# Reading a Nanobody Interface on Micrococcal Nuclease

Target, micrococcal nuclease from Flavobacterium (possibly one domain of it): MKKNLLLLFLVFASVVSAQEATPTIENINSFEGKTITICEKVTGVHETKGENVILNFGKAYPNNAFSIIIFKRDREKFSYNPLEFLNEKTICITGTVIMYKGKPEIVIKYESEIVIK

Starting nanobody, numbered sequentially along the chain: EVQLVESGGGVVQPGGSLRLSCAASGSTFTILNSAWYRQAPGKQRELVALIQPAGNTASADSVKGRFTISRVNAKDTVYLQMNSLRPEDTALYYCYMSVLLRGRPVKYWGQGTLVTVSS

The predicted pose of the binder on its target:
Amino acid sequence: MKKNLLLLFLVFASVVSAQEATPTIENINSFEGKTITICEKVTGVHETKGENVILNFGKAYPNNAFSIIIFKRDREKFSYNPLEFLNEKTICITGTVIMYKGKPEIVIKYESEIVIK
Amino acid sequence: EVQLVESGGGVVQPGGSLRLSCAASGSTFTILNSAWYRQAPGKQRELVALIQPAGNTASADSVKGRFTISRVNAKDTVYLQMNSLRPEDTALYYCYMSVLLRGRPVKYWGQGTLVTVSS
């Protein structure tokens, strides 16, 4: 008496939660359009003709990995001058990554989006 | 309305220490950033030290390693511990707070406390 063994292929659909990589200088380009928190040392500061503040991260400009920009209207709301106070400090930035002239950039509107380490 | 009252200024010899206090009082408020500024005669007011709501701190390069800002939330009081004082630290020291008052951020300044470093 031989019973035919039906091989039931149970496809286990594992729900694998995609682990997002921690944002870094090395991978920030892959975060375009996403809101992230990234913690890095400010390696350069610049004031534009329009009095906006740019903070650069990674290598020196023009080889920096990414920047943040604080527009004039928003820098005026800060408790401190970000052009003077943040250079060479390690800060954590929360914001949305955009691409500007081929480089990642984060627009900062509120001083709470910058945590100084 | 909120009022900031500084205390702890005085005359001290070079190498000495002082501790400044700034107490906030008034209407119901939530303190956001707190800071100490200073202004020496003939100079612009400069930021000395900052403490953020989460307790993170930063200081100006000119005082790094010598001055420490701290906060006691239960007393709505911010402190500046000043060590290894130098004649160039002589200034009027101002407390600054950004507070949330009735859902709006408002900036307050104290009246200042004088620190003189001289022999």

No binder here has been made or tested in a laboratory; the structures and the binding effects alike are computed predictions.

## CDR2 beside the target's 114–116 strand

Verdict on Q to L at position 52 with A to Y at position 58, both in the binder's CDR2?

Result: Detrimental, by a large predicted margin, so the starting nanobody remains the baseline, meaning the best design so far. In it, Q52 hydrogen-bonds to the backbone of target I114 and I116 and rests against V115 and I116, while A58 sits against F85, K89 and I116. The mutant has no reliable modelled placement, so its new contacts can't be read. Leucine cannot replace the amide's hydrogen bonds, and tyrosine is far bulkier than alanine; either could be responsible.

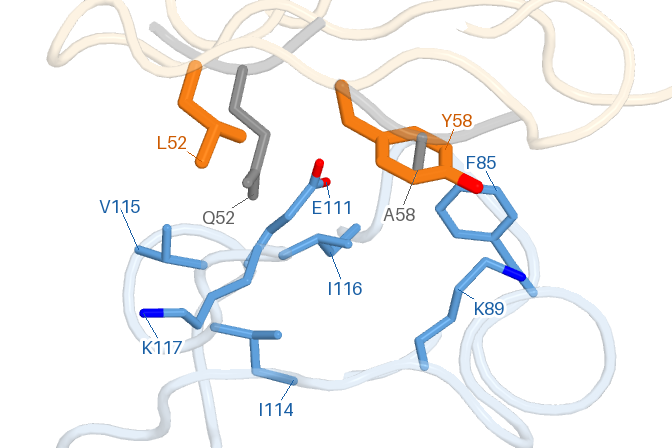
Close-up of Q to L at position 52 and A to Y at position 58, with old side chains gray, new ones orange, and target residues F85, K89, E111, I114, V115, I116 and K117 blue. In every panel, a dashed line is a polar contact in that particular model; a bond that most other predictions lack is treated as absent in the text.

Does A to M at position 58 disrupt the binder's association with the target?

Result: Yes, association is predicted to be strongly disrupted, and the baseline stands. This replacement is tested alone. A58 is a small side chain touching target F85, K89 and I116; with M58 the model again settles on no dependable arrangement. The likely reason is size: methionine needs room that alanine does not.

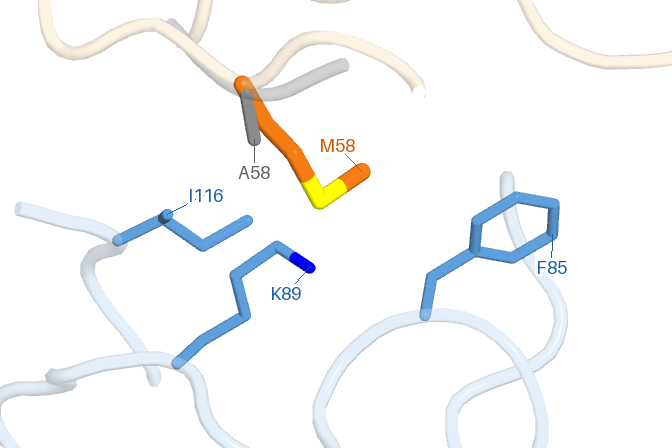
Close-up of A to M at position 58, with target residues F85, K89 and I116.

Does the mutant with N to Q at position 56 and S to G at position 59 enhance binding of the binder to the target?

Result: No, it is predicted to reduce binding greatly, and the baseline is kept. N56, in CDR2, hydrogen-bonds to the backbone of target I116 and lies against V115; S59 only grazes F85 and K89. Neither new residue is placed with confidence. Glutamine keeps the amide but is longer, which may spoil the fit, though the pair can't be separated here.

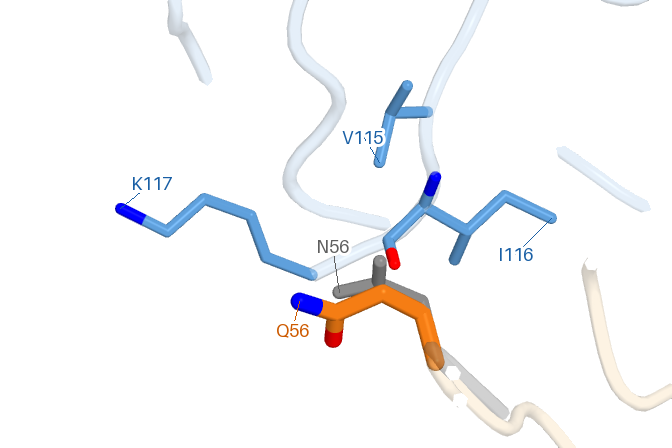
Close-up of N to Q at position 56, with target residues V115, I116 and K117.

What's the effect of T to E at position 57 on binding to the target?

Result: Positive, according to the prediction, and this mutant becomes the baseline. T57, also in CDR2, has only marginal contact with target I116 and K117, and E57 has no lasting contact at all. The contacts therefore don't explain the gain. What they do show is that this side chain is not a main holding point.

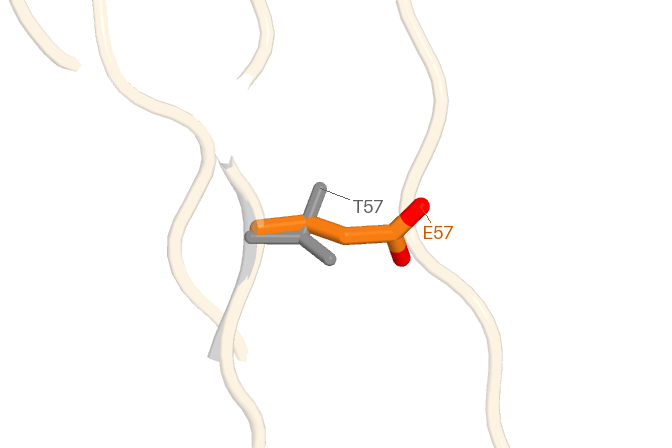
Close-up of T to E at position 57, where no target residue is close enough to be drawn.

What is the net effect on binding when the baseline is altered by Q to V at position 52?

Result: A large net loss in predicted binding, so E57 stays in the baseline and Q52 is retained. Q52 bonds to the backbone of target I114 and I116 while resting against V115 and I116. V52 has no trustworthy modelled position. Valine is greasy enough for V115 and I116, but its side chain cannot hydrogen-bond, which probably accounts for the loss.

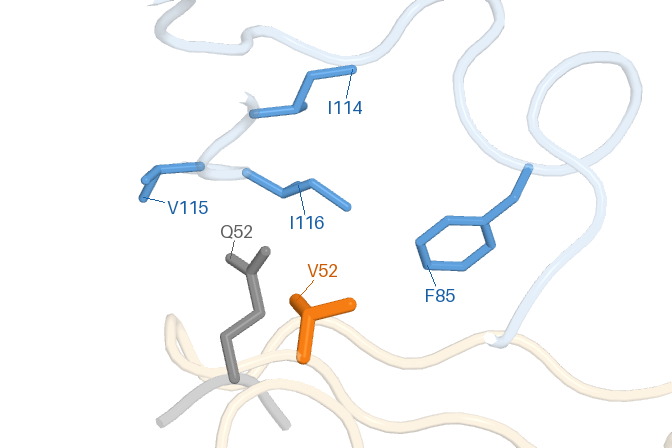
Close-up of Q to V at position 52, with target residues F85, I114, V115 and I116.

## CDR2 with parts of CDR3 and CDR1

Verdict on E to F at position 57 in CDR2 with R to G at position 102 in CDR3?

Result: Beneficial, as predicted, and both replacements are carried into the baseline. None of the four side chains, old or new, keeps a steady contact with the target. The one recorded change is nearby: A58 no longer rests against target I116. That is a loss, so the contacts leave the improvement unexplained, and neither replacement can be credited on its own.

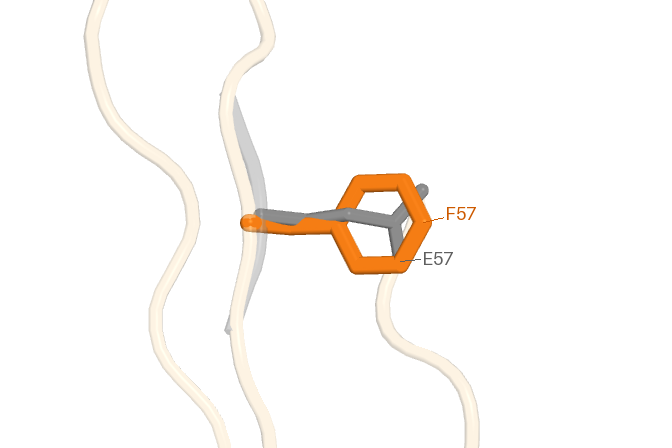
Close-up of E to F at position 57, where no target residue is close enough to be drawn.

Does A to L at position 58 disrupt the binder's association with the target?

Result: Yes, association is predicted to be badly disrupted, and A58 is restored. This time the new side chain can be seen. A58 touches target F85 and K89; L58 touches Y80, F85 and I116 instead. Around it, L50 moves from F85 to S79, N56 leaves V115, and K107 leaves K77. Leucine gains greasy contact of its own, but its bulk seems to push neighbors off theirs.

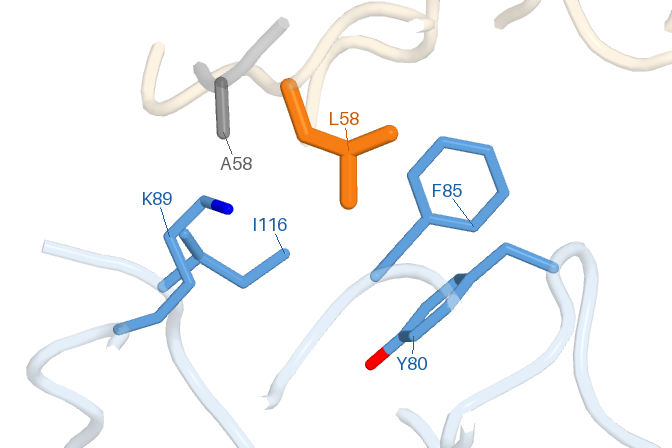
Close-up of A to L at position 58, with target residues Y80, F85, K89 and I116.

Does the mutant with N to P at position 33 and N to D at position 56 enhance binding of the binder to the target?

Result: No, it is predicted to reduce binding sharply; the baseline does not change. N33, in CDR1, hydrogen-bonds to target E111 and lies against S79. N56 bonds to the backbone of I116 and touches V115. The model gives neither P33 nor D56 a firm position. Proline's side chain cannot hydrogen-bond, and aspartate brings a negative charge where a neutral amide sat. Either may do the harm.

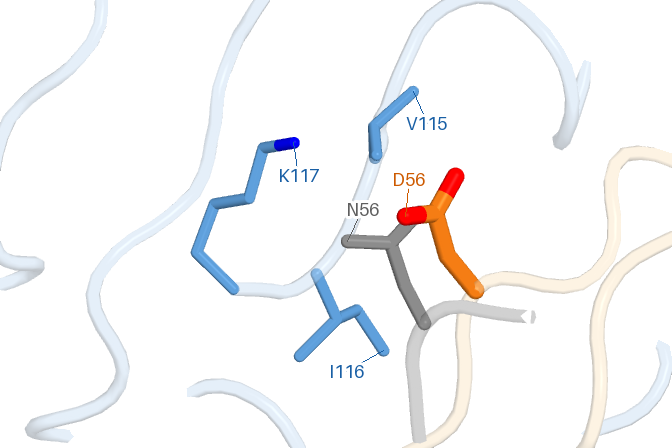
Close-up of N to D at position 56, with target residues V115, I116 and K117.

## CDR3 at the target's 76–79 stretch

What's the effect of Y to I at position 96 on binding to the target?

Result: Negative, in the prediction, though less severely than many losses above; Y96 stays. Y96, in CDR3, both hydrogen-bonds to target S79 and rests against it. I96 keeps only the second contact. N33 gains contact with E111, and S98 gains a hydrogen bond to E111, but these don't make up the difference. Isoleucine lacks both the aromatic ring and the hydroxyl, and this mutant alone can't say which matters.

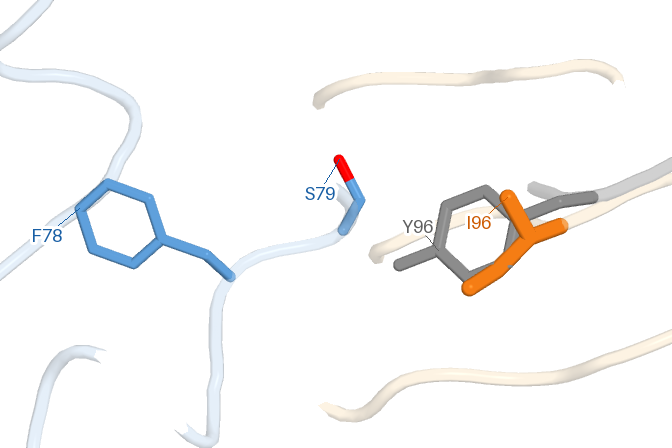
Close-up of Y to I at position 96, with target residues F78 and S79.

What is the net effect on binding when the baseline is altered by N to H at position 33 and K to R at position 107?

Result: A large net loss in predicted binding, leaving the baseline as it was. N33 bonds to target E111 and touches S79. K107, in CDR3, hydrogen-bonds to the backbone of E76 and F78 and lies along K77. Both new side chains lack a reliable placement. Arginine keeps lysine's positive charge but is bulkier, and histidine is larger than asparagine, so poor fit is a reasonable guess for either.

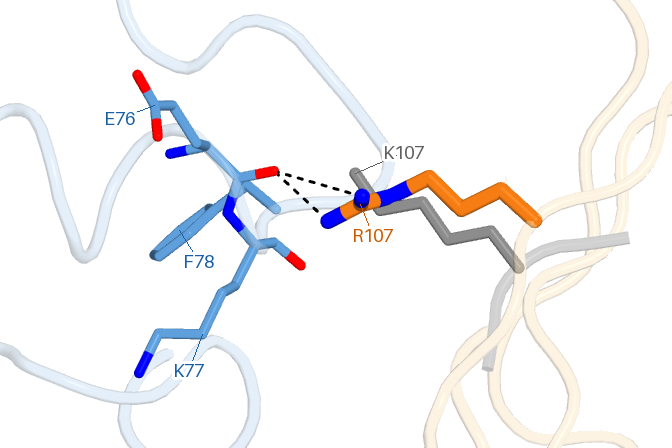
Close-up of K to R at position 107, with target residues E76, K77 and F78.

Verdict on S to N at position 98 with K to V at position 107, both in CDR3?

Result: Detrimental, with a large predicted drop, and neither replacement is kept. S98 makes only light contact with target S79 and E111, whereas K107 holds the backbone of E76 and F78. The new positions are too uncertain to interpret. Valine's side chain cannot form K107's hydrogen bonds, a likely contributor, but the larger N98 may also play a part.

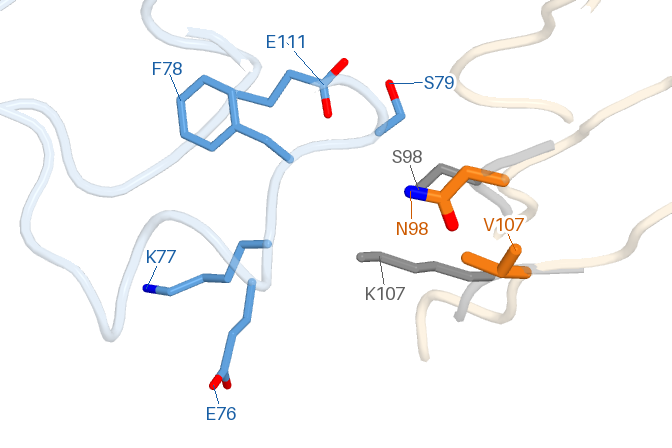
Close-up of K to V at position 107 and S to N at position 98, with target residues E76, K77, F78, S79 and E111.

## CDR2 facing target Y80, F85 and K89, with CDR1

Does L to M at position 50 disrupt the binder's association with the target?

Result: Yes, association is predicted to be heavily disrupted, and L50 remains. L50, in CDR2, nestles against target Y80 and F85, two aromatic residues. M50 is also greasy, yet the model finds no dependable placement for it. Since polarity hardly changes, the difference in side-chain shape is the likelier cause.

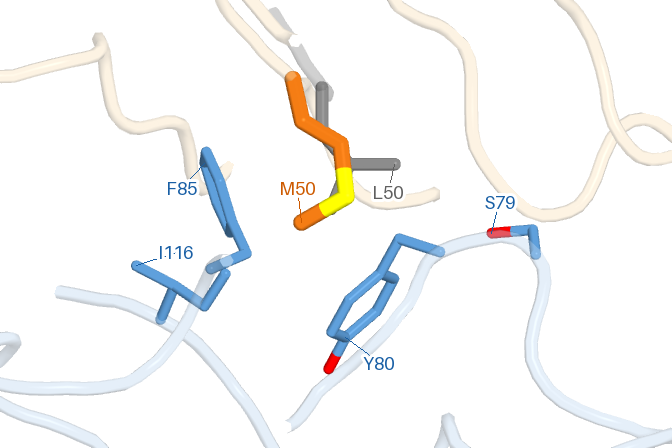
Close-up of L to M at position 50, with target residues S79, Y80, F85 and I116.

Does the mutant with N to D at position 33 and S to R at position 59 enhance binding of the binder to the target?

Result: No, it is predicted to reduce binding by a wide margin, and the baseline holds. N33 bonds to target E111, and S59 lies at the edge of F85 and K89. Neither replacement is confidently placed. Charge offers a plausible reason: D33 sets negative near negative E111, and R59 sets positive near positive K89. Their shares can't be divided.

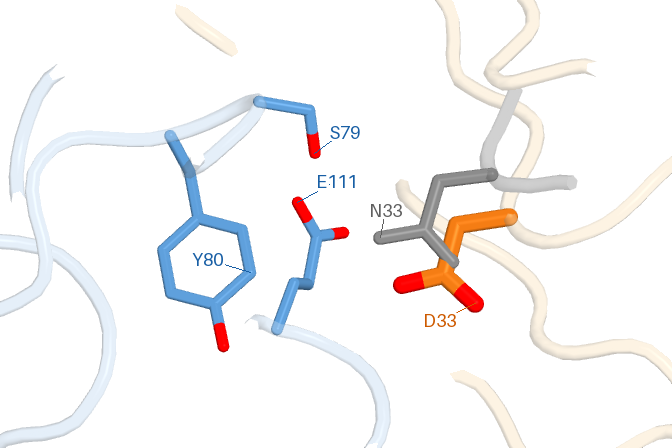
Close-up of N to D at position 33, with target residues S79, Y80 and E111.

What's the effect of A to I at position 58 on binding to the target?

Result: Negative, and strongly so in the prediction; the baseline keeps A58. I58 gives up target K89 but reaches Y80 and I116 while staying on F85. Meanwhile L50 shifts from F85 to S79, N56 from V115 to I116, and K107 loses its hydrogen bond to the backbone of F78. As with the other large side chains here, extra bulk appears to cost more than its own contacts return.

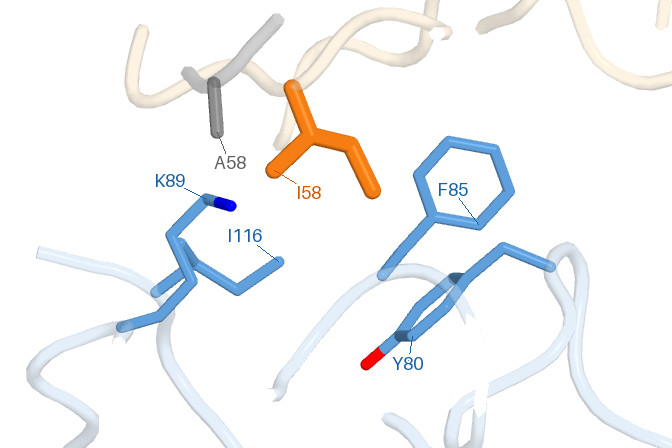
Close-up of A to I at position 58, with target residues Y80, F85, K89 and I116.

What is the net effect on binding when the baseline is altered by A to G at position 58?

Result: A net gain in predicted binding, so G58 enters the baseline. Glycine has no side chain beyond hydrogen, and it merely skims target F85, K89 and I116. Next to it, the backbone of S59 gains a hydrogen bond to K89, while K107 gives up its contact with K77. The smaller residue may let the chain sit closer to K89.

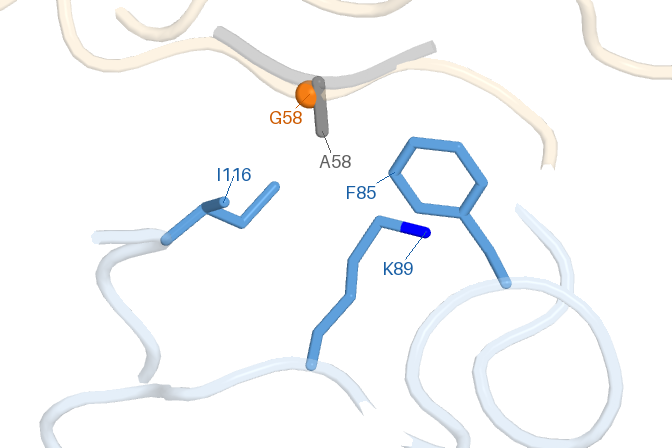
Close-up of A to G at position 58, with target residues F85, K89 and I116.

## CDR3 around target S79, with CDR1

Verdict on S to P at position 98?

Result: Detrimental, by a large predicted margin, and S98 is retained. P98 rests against target S79, more than S98 manages. Elsewhere in CDR3, however, Y96 loses its hydrogen bond to S79, and K107 loses both of its bonds to the backbone of E76 and F78. Proline is rigid, so it probably disturbs the loop that positions these neighbors.

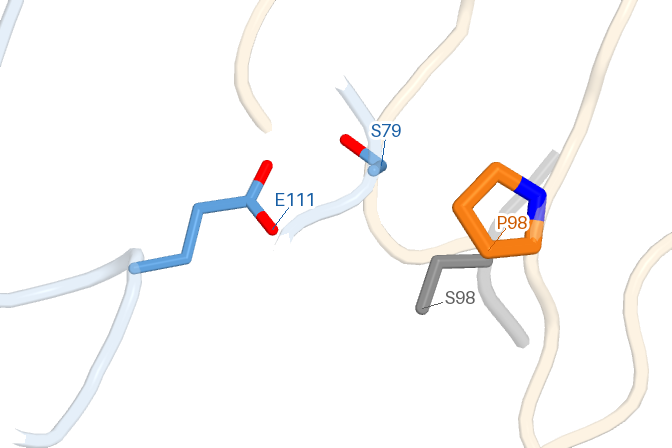
Close-up of S to P at position 98, with target residues S79 and E111.

Does T to S at position 28 in CDR1 with Y to F at position 96 in CDR3 disrupt the binder's association with the target?

Result: No, association is predicted to be promoted, and both replacements join the baseline. Position 28 has no steady target contact before or after. F96 loses tyrosine's hydrogen bond to target S79 but still rests against that residue. Phenylalanine keeps the aromatic ring that isoleucine lacked, which suggests the ring matters more here than the hydroxyl. T28S was changed too, so the gain can't be assigned to F96 alone.

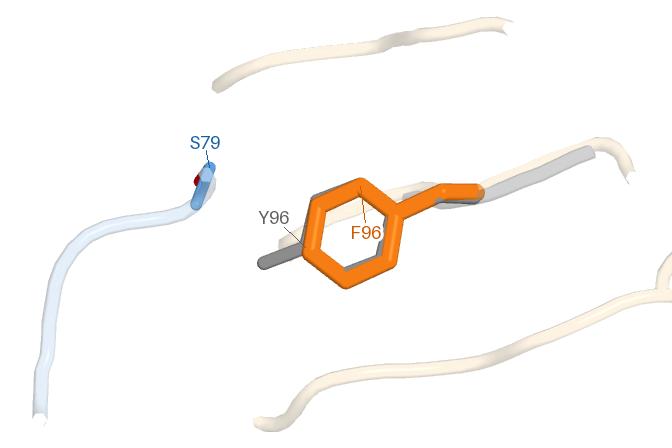
Close-up of Y to F at position 96, with target residue S79.

## The finished interface

The last mutant is the overall best, predicted to be far better than the start. It carries S28, F57, G58, F96 and G102.

Final nanobody: EVQLVESGGGVVQPGGSLRLSCAASGSSFTILNSAWYRQAPGKQRELVALIQPAGNFGSADSVKGRFTISRVNAKDTVYLQMNSLRPEDTALYYCFMSVLLGGRPVKYWGQGTLVTVSS

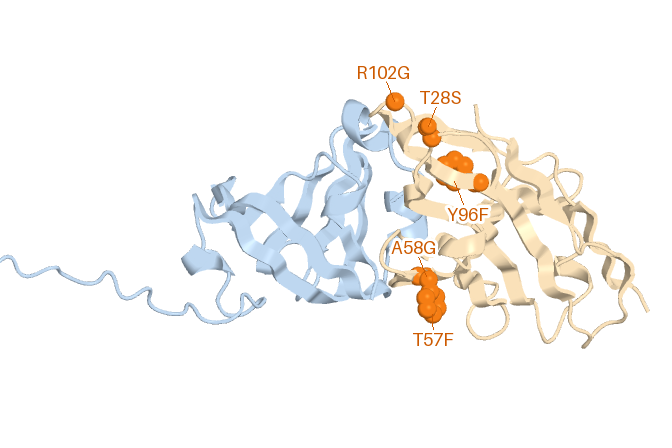
The whole final complex, with the target pale blue, the binder pale orange, and side chains that differ from the start shown as orange spheres.

## What this target wants from a binder

The predictions favor a very small residue at 58: glycine improves on alanine, while methionine, leucine and isoleucine each fail alone. They favor Q52, whose side chain can bond to the backbone of target I114 and I116; greasy valine fails there alone. At 50, leucine suits Y80 and F85, and methionine does not.

Position 96 favors an aromatic side chain against S79, with the doubt that F96 arrived alongside S28. Position 98 favors serine over rigid proline.

Keeping N33 for E111, N56 for the backbone of I116, and K107 for the backbone of E76 and F78 also looks wise, but more tentatively, because every replacement there was paired with another. Framework residues Y37, which bonds to the backbone of S79, and L47, which rests against Y80 and F85, were never varied.

Positions 28, 57 and 102 lack steady contacts and tolerate change, for reasons the contacts don't reveal. Above all, avoid bulk at 58, loss of hydrogen-bonding ability at 52, and, more cautiously, negative charge near E111 or positive charge near K89.